Student: The target is the flagellar protein FlgN from Bacillaceae: MKVALLLREMTDVQLALLDLTRRKQPIIVENNLKELNQIIGQESSLVSKSRLLEKAIVRESEGRSLSSIVETSGDEESLMLRDTLLTTIHELKNQNEINQKLLNDSLAFVQGSLQLLQPNDSNKTYTRQASEKNESKALFDSKA
The starting nanobody, numbered sequentially, is: EVQLVESGGGLVQAGGSLRLSCVASGITIEDAVMAWYRQPPGNERDWVATIGSSIIYYADSVKGRFTVSRDNAKNTLYLQMNSLEPEDTATYYCWDVINDIWGQGTLVTVSS

Co-folded model of the target and the binder:
Amino acid sequence: MKVALLLREMTDVQLALLDLTRRKQPIIVENNLKELNQIIGQESSLVSKSRLLEKAIVRESEGRSLSSIVETSGDEESLMLRDTLLTTIHELKNQNEINQKLLNDSLAFVQGSLQLLQPNDSNKTYTRQASEKNESKALFDSKA
Amino acid sequence: EVQLVESGGGLVQAGGSLRLSCVASGITIEDAVMAWYRQPPGNERDWVATIGSSIIYYADSVKGRFTVSRDNAKNTLYLQMNSLEPEDTATYYCWDVINDIWGQGTLVTVSS
């Protein structure tokens, strides 16, 4: 009973994460930094909650896995919960890959724009090093 | 600030119907992941239903009797409860899963 409620709350948290991750895609495309910062904060809070729920589930289940607990119970609601959770995690991975690719494209655009604004002699060293190390860090370094 | 205010609870006869409302402020309900939970007197909280962007789930105990919906113009989440039974007696809460905000609840009492 307690574990079932925790698993239900975990599923709701994962569905919320998926919803945020999907909403993030157009925000990245529109370059809306205010909304992007807000979504990143909301994602961080949900990730923290999911970690607390995972610890509570492990404690209540005496170390058994989520899959083991659901399969042991065998009822229809628990099986549907497992399937929803696994599908949601898979969809999350897919959407995160899309979002990361879009952020990388934004980095390439910024680097291209910087090259157009700088003298030719200084560009060749800057181009390769910045794109691999410093510019990708700068785009994702909102955590000051 | 995100606030959720439930209303629409009350006393109803078995077999009756009630519609609960959860009015949201500080968020857009259309974009939210919302859930209904209930707490029967003297018991642990129990899941009722969840509505996301494309998915609606119901607990087996309420499936076919309860319906979750949104009114985006009023920024309100609804729980339509039909064929009510004494076992449905509880305080009903809405939950904004993304912001981790709960309403204060509305009491539903189903008499036999």
């Amino acid at each position: 009973m307690k574990v079932a409620l925790l698993l239900r709350e975990m599923t709701d948290v994962q569905l919320a994460l998926l919803d945020l991750t999907r909403r993030k895609q157009p925000i990245i495309v529109e370059n809306n930094l205010k909304e992007l910062n807000q979504i990143i904060g909301q994602e961080s809070s949900l990730v923290s909650k999911s970690r607390l729920l995972e610890k509570a589930i492990v404690r209540e289940s005496e170390g058994r896995s989520l899959s083991s607990i659901v399969e042991t119970s065998g009822d229809e609601e628990s099986l549907m919960l497992r399937d929803t959770l696994l599908t949601t995690i898979h969809e999350l991975k897919n959407q995160n890959e899309i979002n990361q690719k879009l952020l990388n494209d934004s980095l390439a655009f910024v680097q291209g724009s910087l090259q157009l604004l700088q003298p030719n002699d200084s560009n060749k060293t800057y181009t390769r090093q910045a794109s691999e190390k410093n510019e990708s860090k700068a785009l994702f370094d909102s955590k000051a | 600030e995100v606030q959720l205010v439930e209303s629409g609870g009350g006393l109803v006869q078995a077999g009756g119907s009630l519609r609960l409302s959860c009015v949201a402020s500080g968020i857009t309900i259309e974009d939210a992941v919302m859930a209904w939970y209930r707490q029967p007197p003297g018991n642990e909280r129990d899941w009722v239903a969840t509505i996301g962007s494309s998915i609606i789930y119901y607990a087996d105990s309420v499936k076919g009797r309860f319906t979750v919906s949104r009114d985006n113009a009023k920024n309100t989440l609804y729980l339509q409860m039909n064929s009510l039974e004494p076992e449905d007696t509880a305080t009903y809460y809405c939950w904004d899963v993304i912001n981790d905000i709960w309403g204060q609840g509305t009491l539903v009492t189903v008499s036999s």

Tutor: All structures and binding effects here are computed, not measured.

Student: With A59D, is the predicted binder stronger or weaker?

Tutor: Much weaker. The binder's Ala59, in CDR2, grazes the target's Glu77, and with aspartate no reliable pose emerges. The binder's Asp60 is already near that glutamate, so another acid may add repulsion.

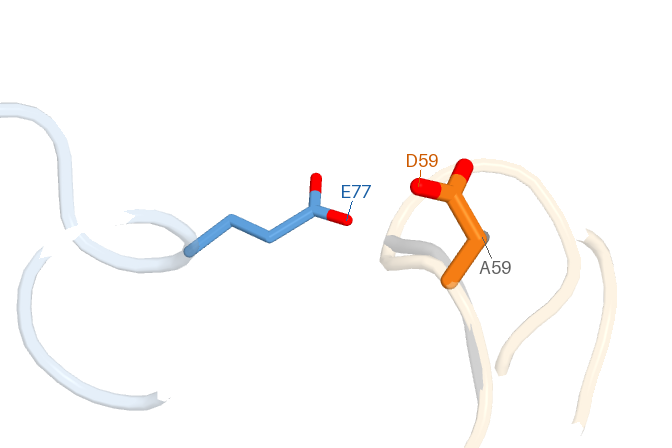
A59D overlaid on the parent pose near Glu77, with the old side chain gray, the new one orange and target residues blue. Dashes in these pictures mark polar contacts in a single prediction; the text follows the consensus of the predictions, so the two can differ.

Student: Does T50K weaken or strengthen the predicted association?

Tutor: It weakens it greatly. Thr50 in CDR2 hydrogen-bonds to and packs against the target's Asp12. Lysine offers a complementary charge but yields no dependable complex, perhaps because it is too long.

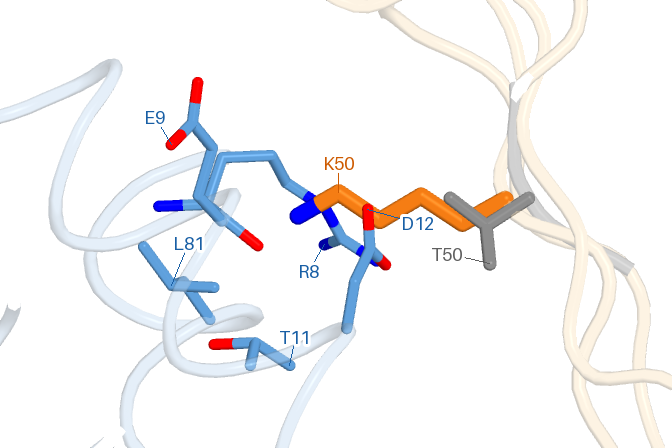
T50K overlaid on the parent pose near the target's Arg8, Glu9 and Asp12.

Student: True or false: I55M is predicted to favor binding.

Tutor: True, so it enters the parent sequence. Ile55 in CDR2 only brushes the target's Leu15, and methionine holds no consistent contact, so the contacts leave the gain unexplained.

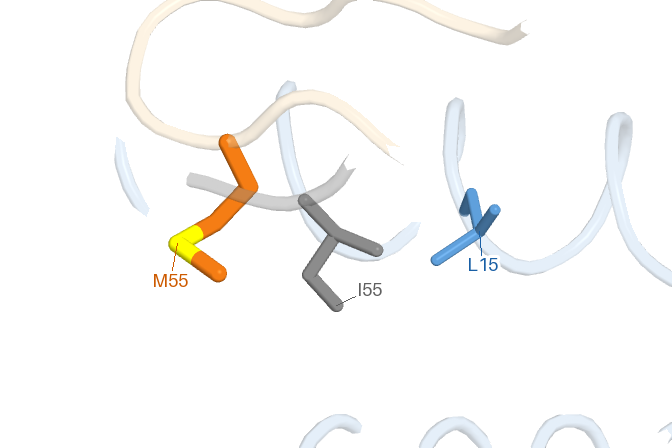
I55M beside the target's Leu15.

Student: What is the expected outcome of D100S?

Tutor: Likely much impaired. Asp100 in CDR3 rests against the target's Lys49 and forms a salt bridge with it. Serine lacks the charge, which may be why the pose becomes uncertain.

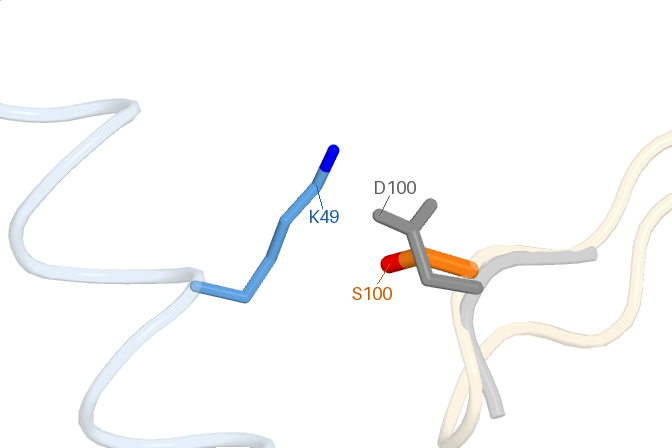
D100S overlaid on the parent pose beside the target's Lys49.

Student: Would I98A give a stronger or weaker binder?

Tutor: Far weaker, by prediction. Ile98 in CDR3 packs against the target's Leu20 and Gln42. Alanine is probably too short to cover that surface, and no convincing pose remains.

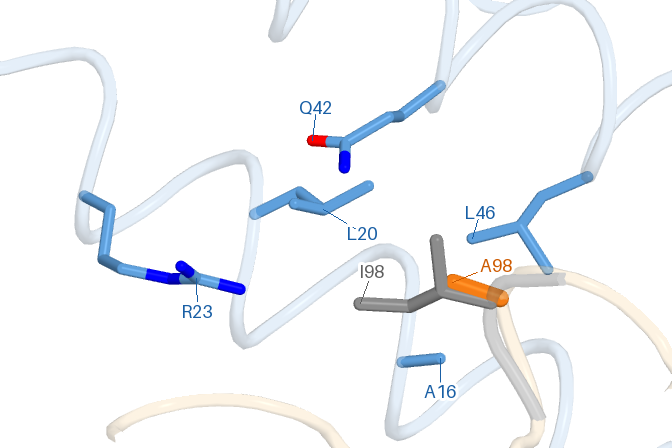
I98A overlaid on the parent pose near the target's Leu20 and Gln42.

Student: What does D31E+T50A do to the modelled association?

Tutor: It weakens it sharply. Asp31 in CDR1 lightly touches the target's Asp19 and Arg23, and the variant has no settled pose. Alanine cannot supply Thr50's hydrogen bond to Asp12, a plausible cause, though neither change is tested alone.

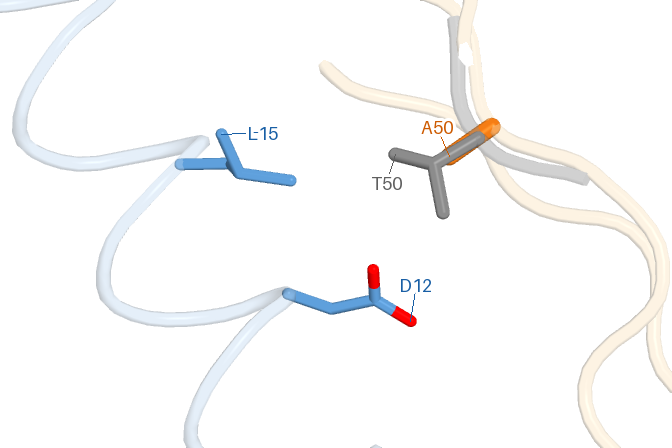
T50A overlaid on the parent pose near the target's Asp12 and Leu15.

Student: True or false: Y57R should favor binding.

Tutor: True, in the prediction, and the parent sequence now carries Met55 and Arg57. Tyr57 in CDR2 packs on the target's Leu15, whereas arginine just skims Leu15 and Thr84. The binder's Met55 now packs on Leu15, while its Arg45 loses a salt bridge to the target's Glu9. Positive charge may suit this acidic neighborhood, but no new ion pair confirms that here.

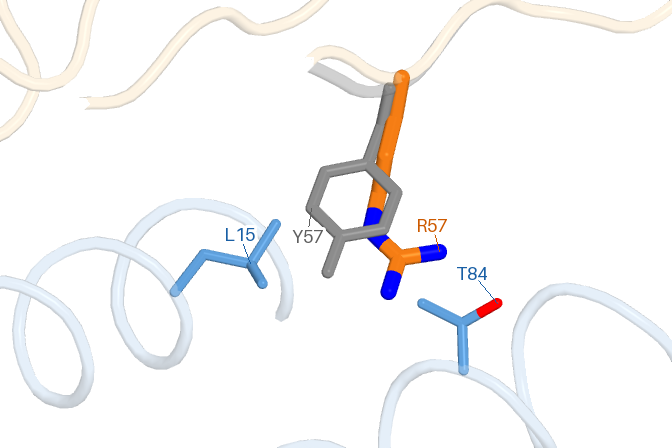
Y57R near the target's Leu15 and Thr84.

Student: What should I expect from R57I?

Tutor: A large predicted loss. Isoleucine trades arginine's light contacts for equally faint ones with the target's Arg8 and Leu15. The binder's Tyr37 also loses its hydrogen bond to the Arg8 backbone, and its Glu44 stops packing on the target's Lys2, suggesting a wider disturbance.

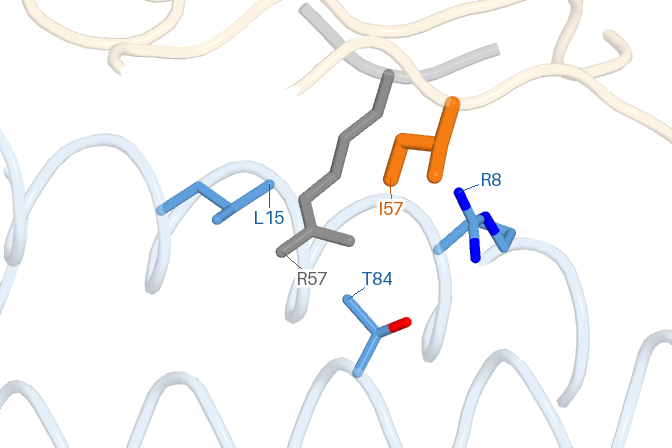
R57I near the target's Arg8, Leu15 and Thr84.

Student: Is D31Y+V97K predicted to bind more strongly or more weakly?

Tutor: Far more weakly. Val97 in CDR3 nestles against the target's Asp12, Val13 and Ala16, while Asp31 makes only glancing contacts. The variant finds no trustworthy pose. Lysine may crowd valine's site, but the tyrosine could also contribute.

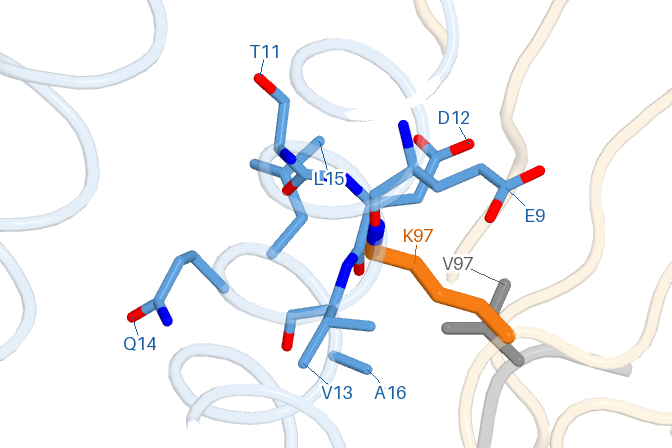
V97K overlaid on the parent pose near the target's Asp12, Val13 and Ala16.

Student: Does R57L weaken or strengthen the computed association?

Tutor: It weakens it severely. Arginine's light touch on Leu15 and Thr84 gives way to an uncertain pose. As with isoleucine, a greasy side chain seems a poor substitute.

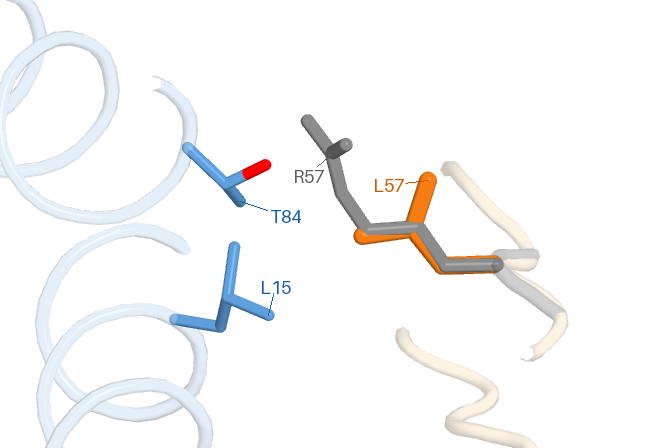
R57L overlaid on the parent pose near the target's Leu15 and Thr84.

Student: True or false: D31S+D100S favors predicted binding.

Tutor: False; it strongly disfavors it. Ser31 gains a hydrogen bond involving backbone with the target's Arg23, and Ser100 hydrogen-bonds to Lys49, but the salt bridge and packing there are gone. Since D100S also fares badly alone, the lost charge is the likelier cause.

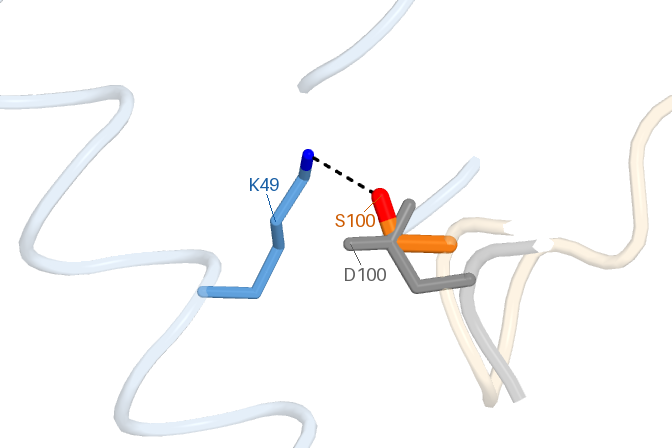
D100S beside the target's Lys49.

Student: What is the expected outcome of T50Y?

Tutor: Likely far worse, with no credible pose. Tyrosine keeps a hydroxyl, but its large ring probably cannot fit where threonine bonds to Asp12.

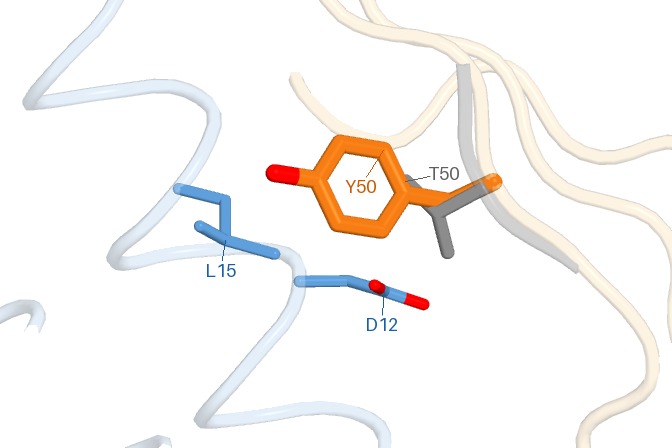
T50Y overlaid on the parent pose near the target's Asp12 and Leu15.

Student: With V97H, is the binder stronger or weaker?

Tutor: Much weaker, as modelled. Valine's packing on Asp12, Val13 and Ala16 gives way to an unresolved pose. Histidine is larger and more polar, and either property could hurt against this helix.

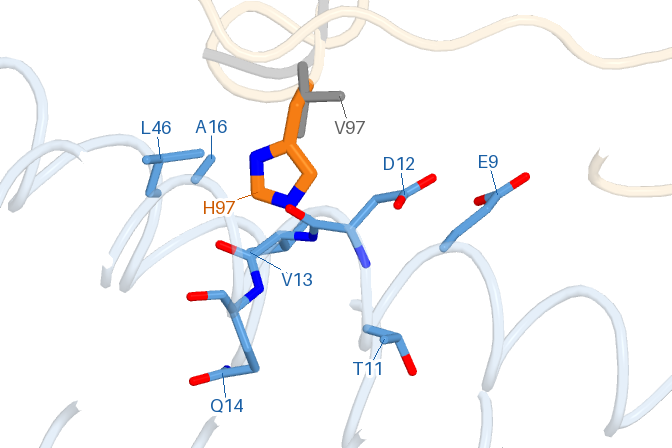
V97H overlaid on the parent pose near the target's Asp12, Val13 and Ala16.

Student: Does R57Y+V97F weaken or strengthen the predicted association?

Tutor: It weakens it greatly, leaving no reliable pose. Reverting position 57 undoes an earlier gain, but designs with Tyr57 do dock, so I suspect the bulk of Phe97 in valine's place. The pair cannot prove that.

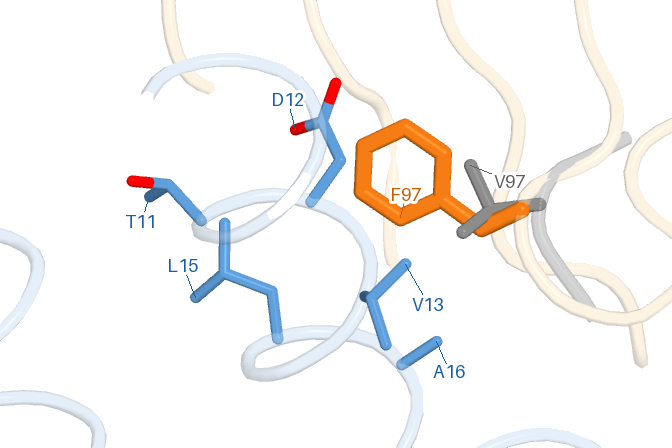
V97F overlaid on the parent pose near the target's Asp12, Val13 and Ala16.

Student: True or false: G52A+I98T is expected to favor binding.

Tutor: True, and both changes join the parent sequence. Neither glycine nor alanine at CDR2 position 52 holds a lasting target contact. Thr98 keeps isoleucine's packing on Leu20 but not on Gln42, which now hydrogen-bonds to the binder's Asn99. The binder's Asp31 settles against Arg23, while its Trp95 stops packing on Lys49. Threonine's branch may preserve what Ala98 cannot, though neither change earns the credit alone.

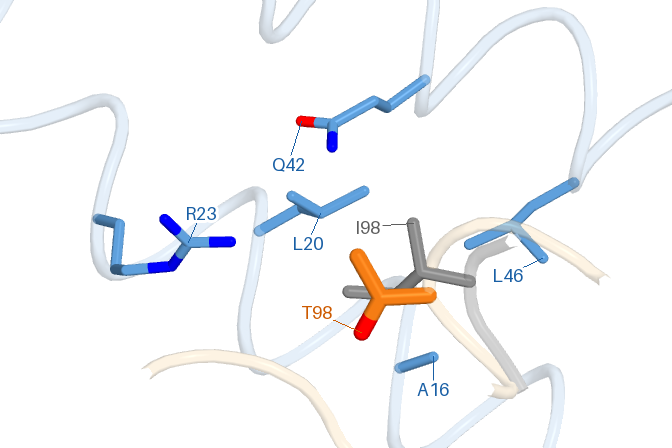
I98T near the target's Leu20, Arg23 and Gln42.

Student: What is the prediction for S53T+R57D?

Tutor: Likely much impaired, with no clear pose. Ser53 in CDR2 hydrogen-bonds to the target's Asp19. In this parent sequence, Arg57 forms a salt bridge with Asp12, despite lying near the target's like-charged Arg8. Aspartate could turn that attraction into repulsion, although threonine's extra methyl may matter too.

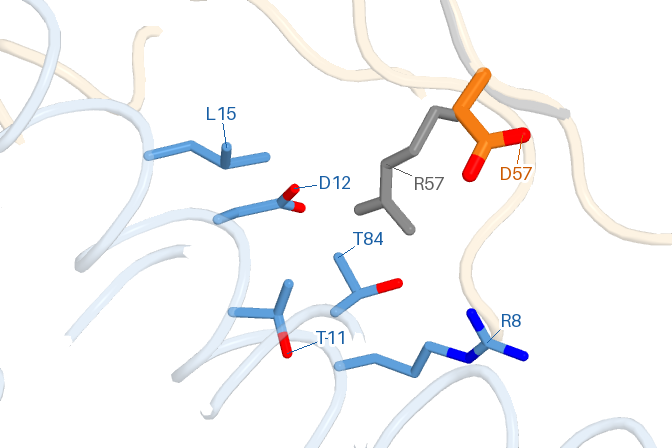
R57D overlaid on the parent pose near the target's Arg8 and Asp12.

Student: Would R57F make a stronger or weaker binder?

Tutor: A far weaker one, by prediction. Phenylalanine cannot form the salt bridge to Asp12, and the pose becomes doubtful, consistent with the other hydrophobic replacements.

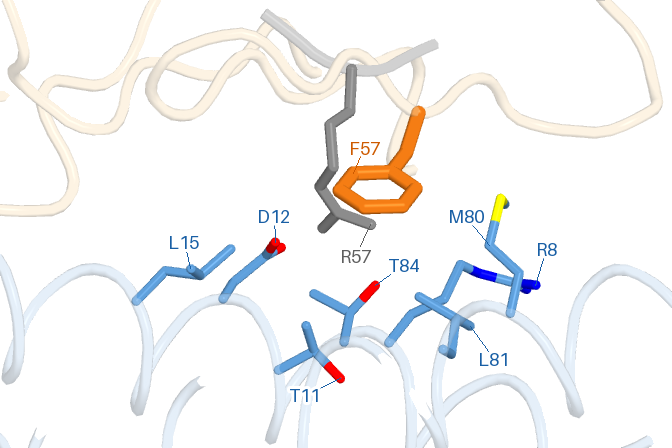
R57F overlaid on the parent pose near the target's Arg8, Asp12 and Leu15.

Student: Which design comes out best overall?

Tutor: The one carrying G52A+I55M+Y57R+I98T, with a confidently modelled interface and far better predicted binding than the start: EVQLVESGGGLVQAGGSLRLSCVASGITIEDAVMAWYRQPPGNERDWVATIASSMIRYADSVKGRFTVSRDNAKNTLYLQMNSLEPEDTATYYCWDVTNDIWGQGTLVTVSS

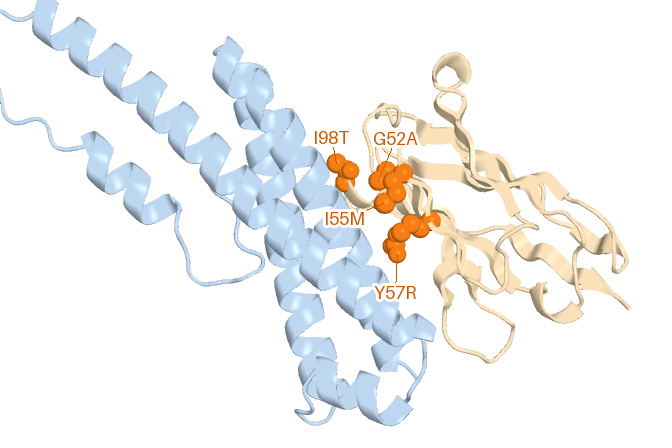
The final complex, with the target pale blue, the binder pale orange and side chains that differ from the start as orange spheres.

Student: What does this target want from a binder?

Tutor: The predictions favor a close fit around the target's Asp12, with hydrogen bonds from the binder's Tyr37 and Thr50, a salt bridge from Arg57, and packing from Trp95 and compact Val97. They also favor an acid at binder position 100 facing Lys49, flexible Met55 against Leu15, and a small branched residue at 98 against Leu20, with threonine tested only alongside Ala52.

Further support comes from the binder's Ser53 bonding to Asp19, Asn99 bonding to Gln42, and Val33 packing on Ala16. Framework residues Glu44, Arg45 and Trp47 meet the target's Lys2, Glu9 and Arg8, respectively, though their importance is untested.

The predictions disfavor larger side chains at binder positions 50 and 97, hydrophobic replacements for Arg57, alanine at 98, losing the charge at 100, and an extra acid near the target's Glu77.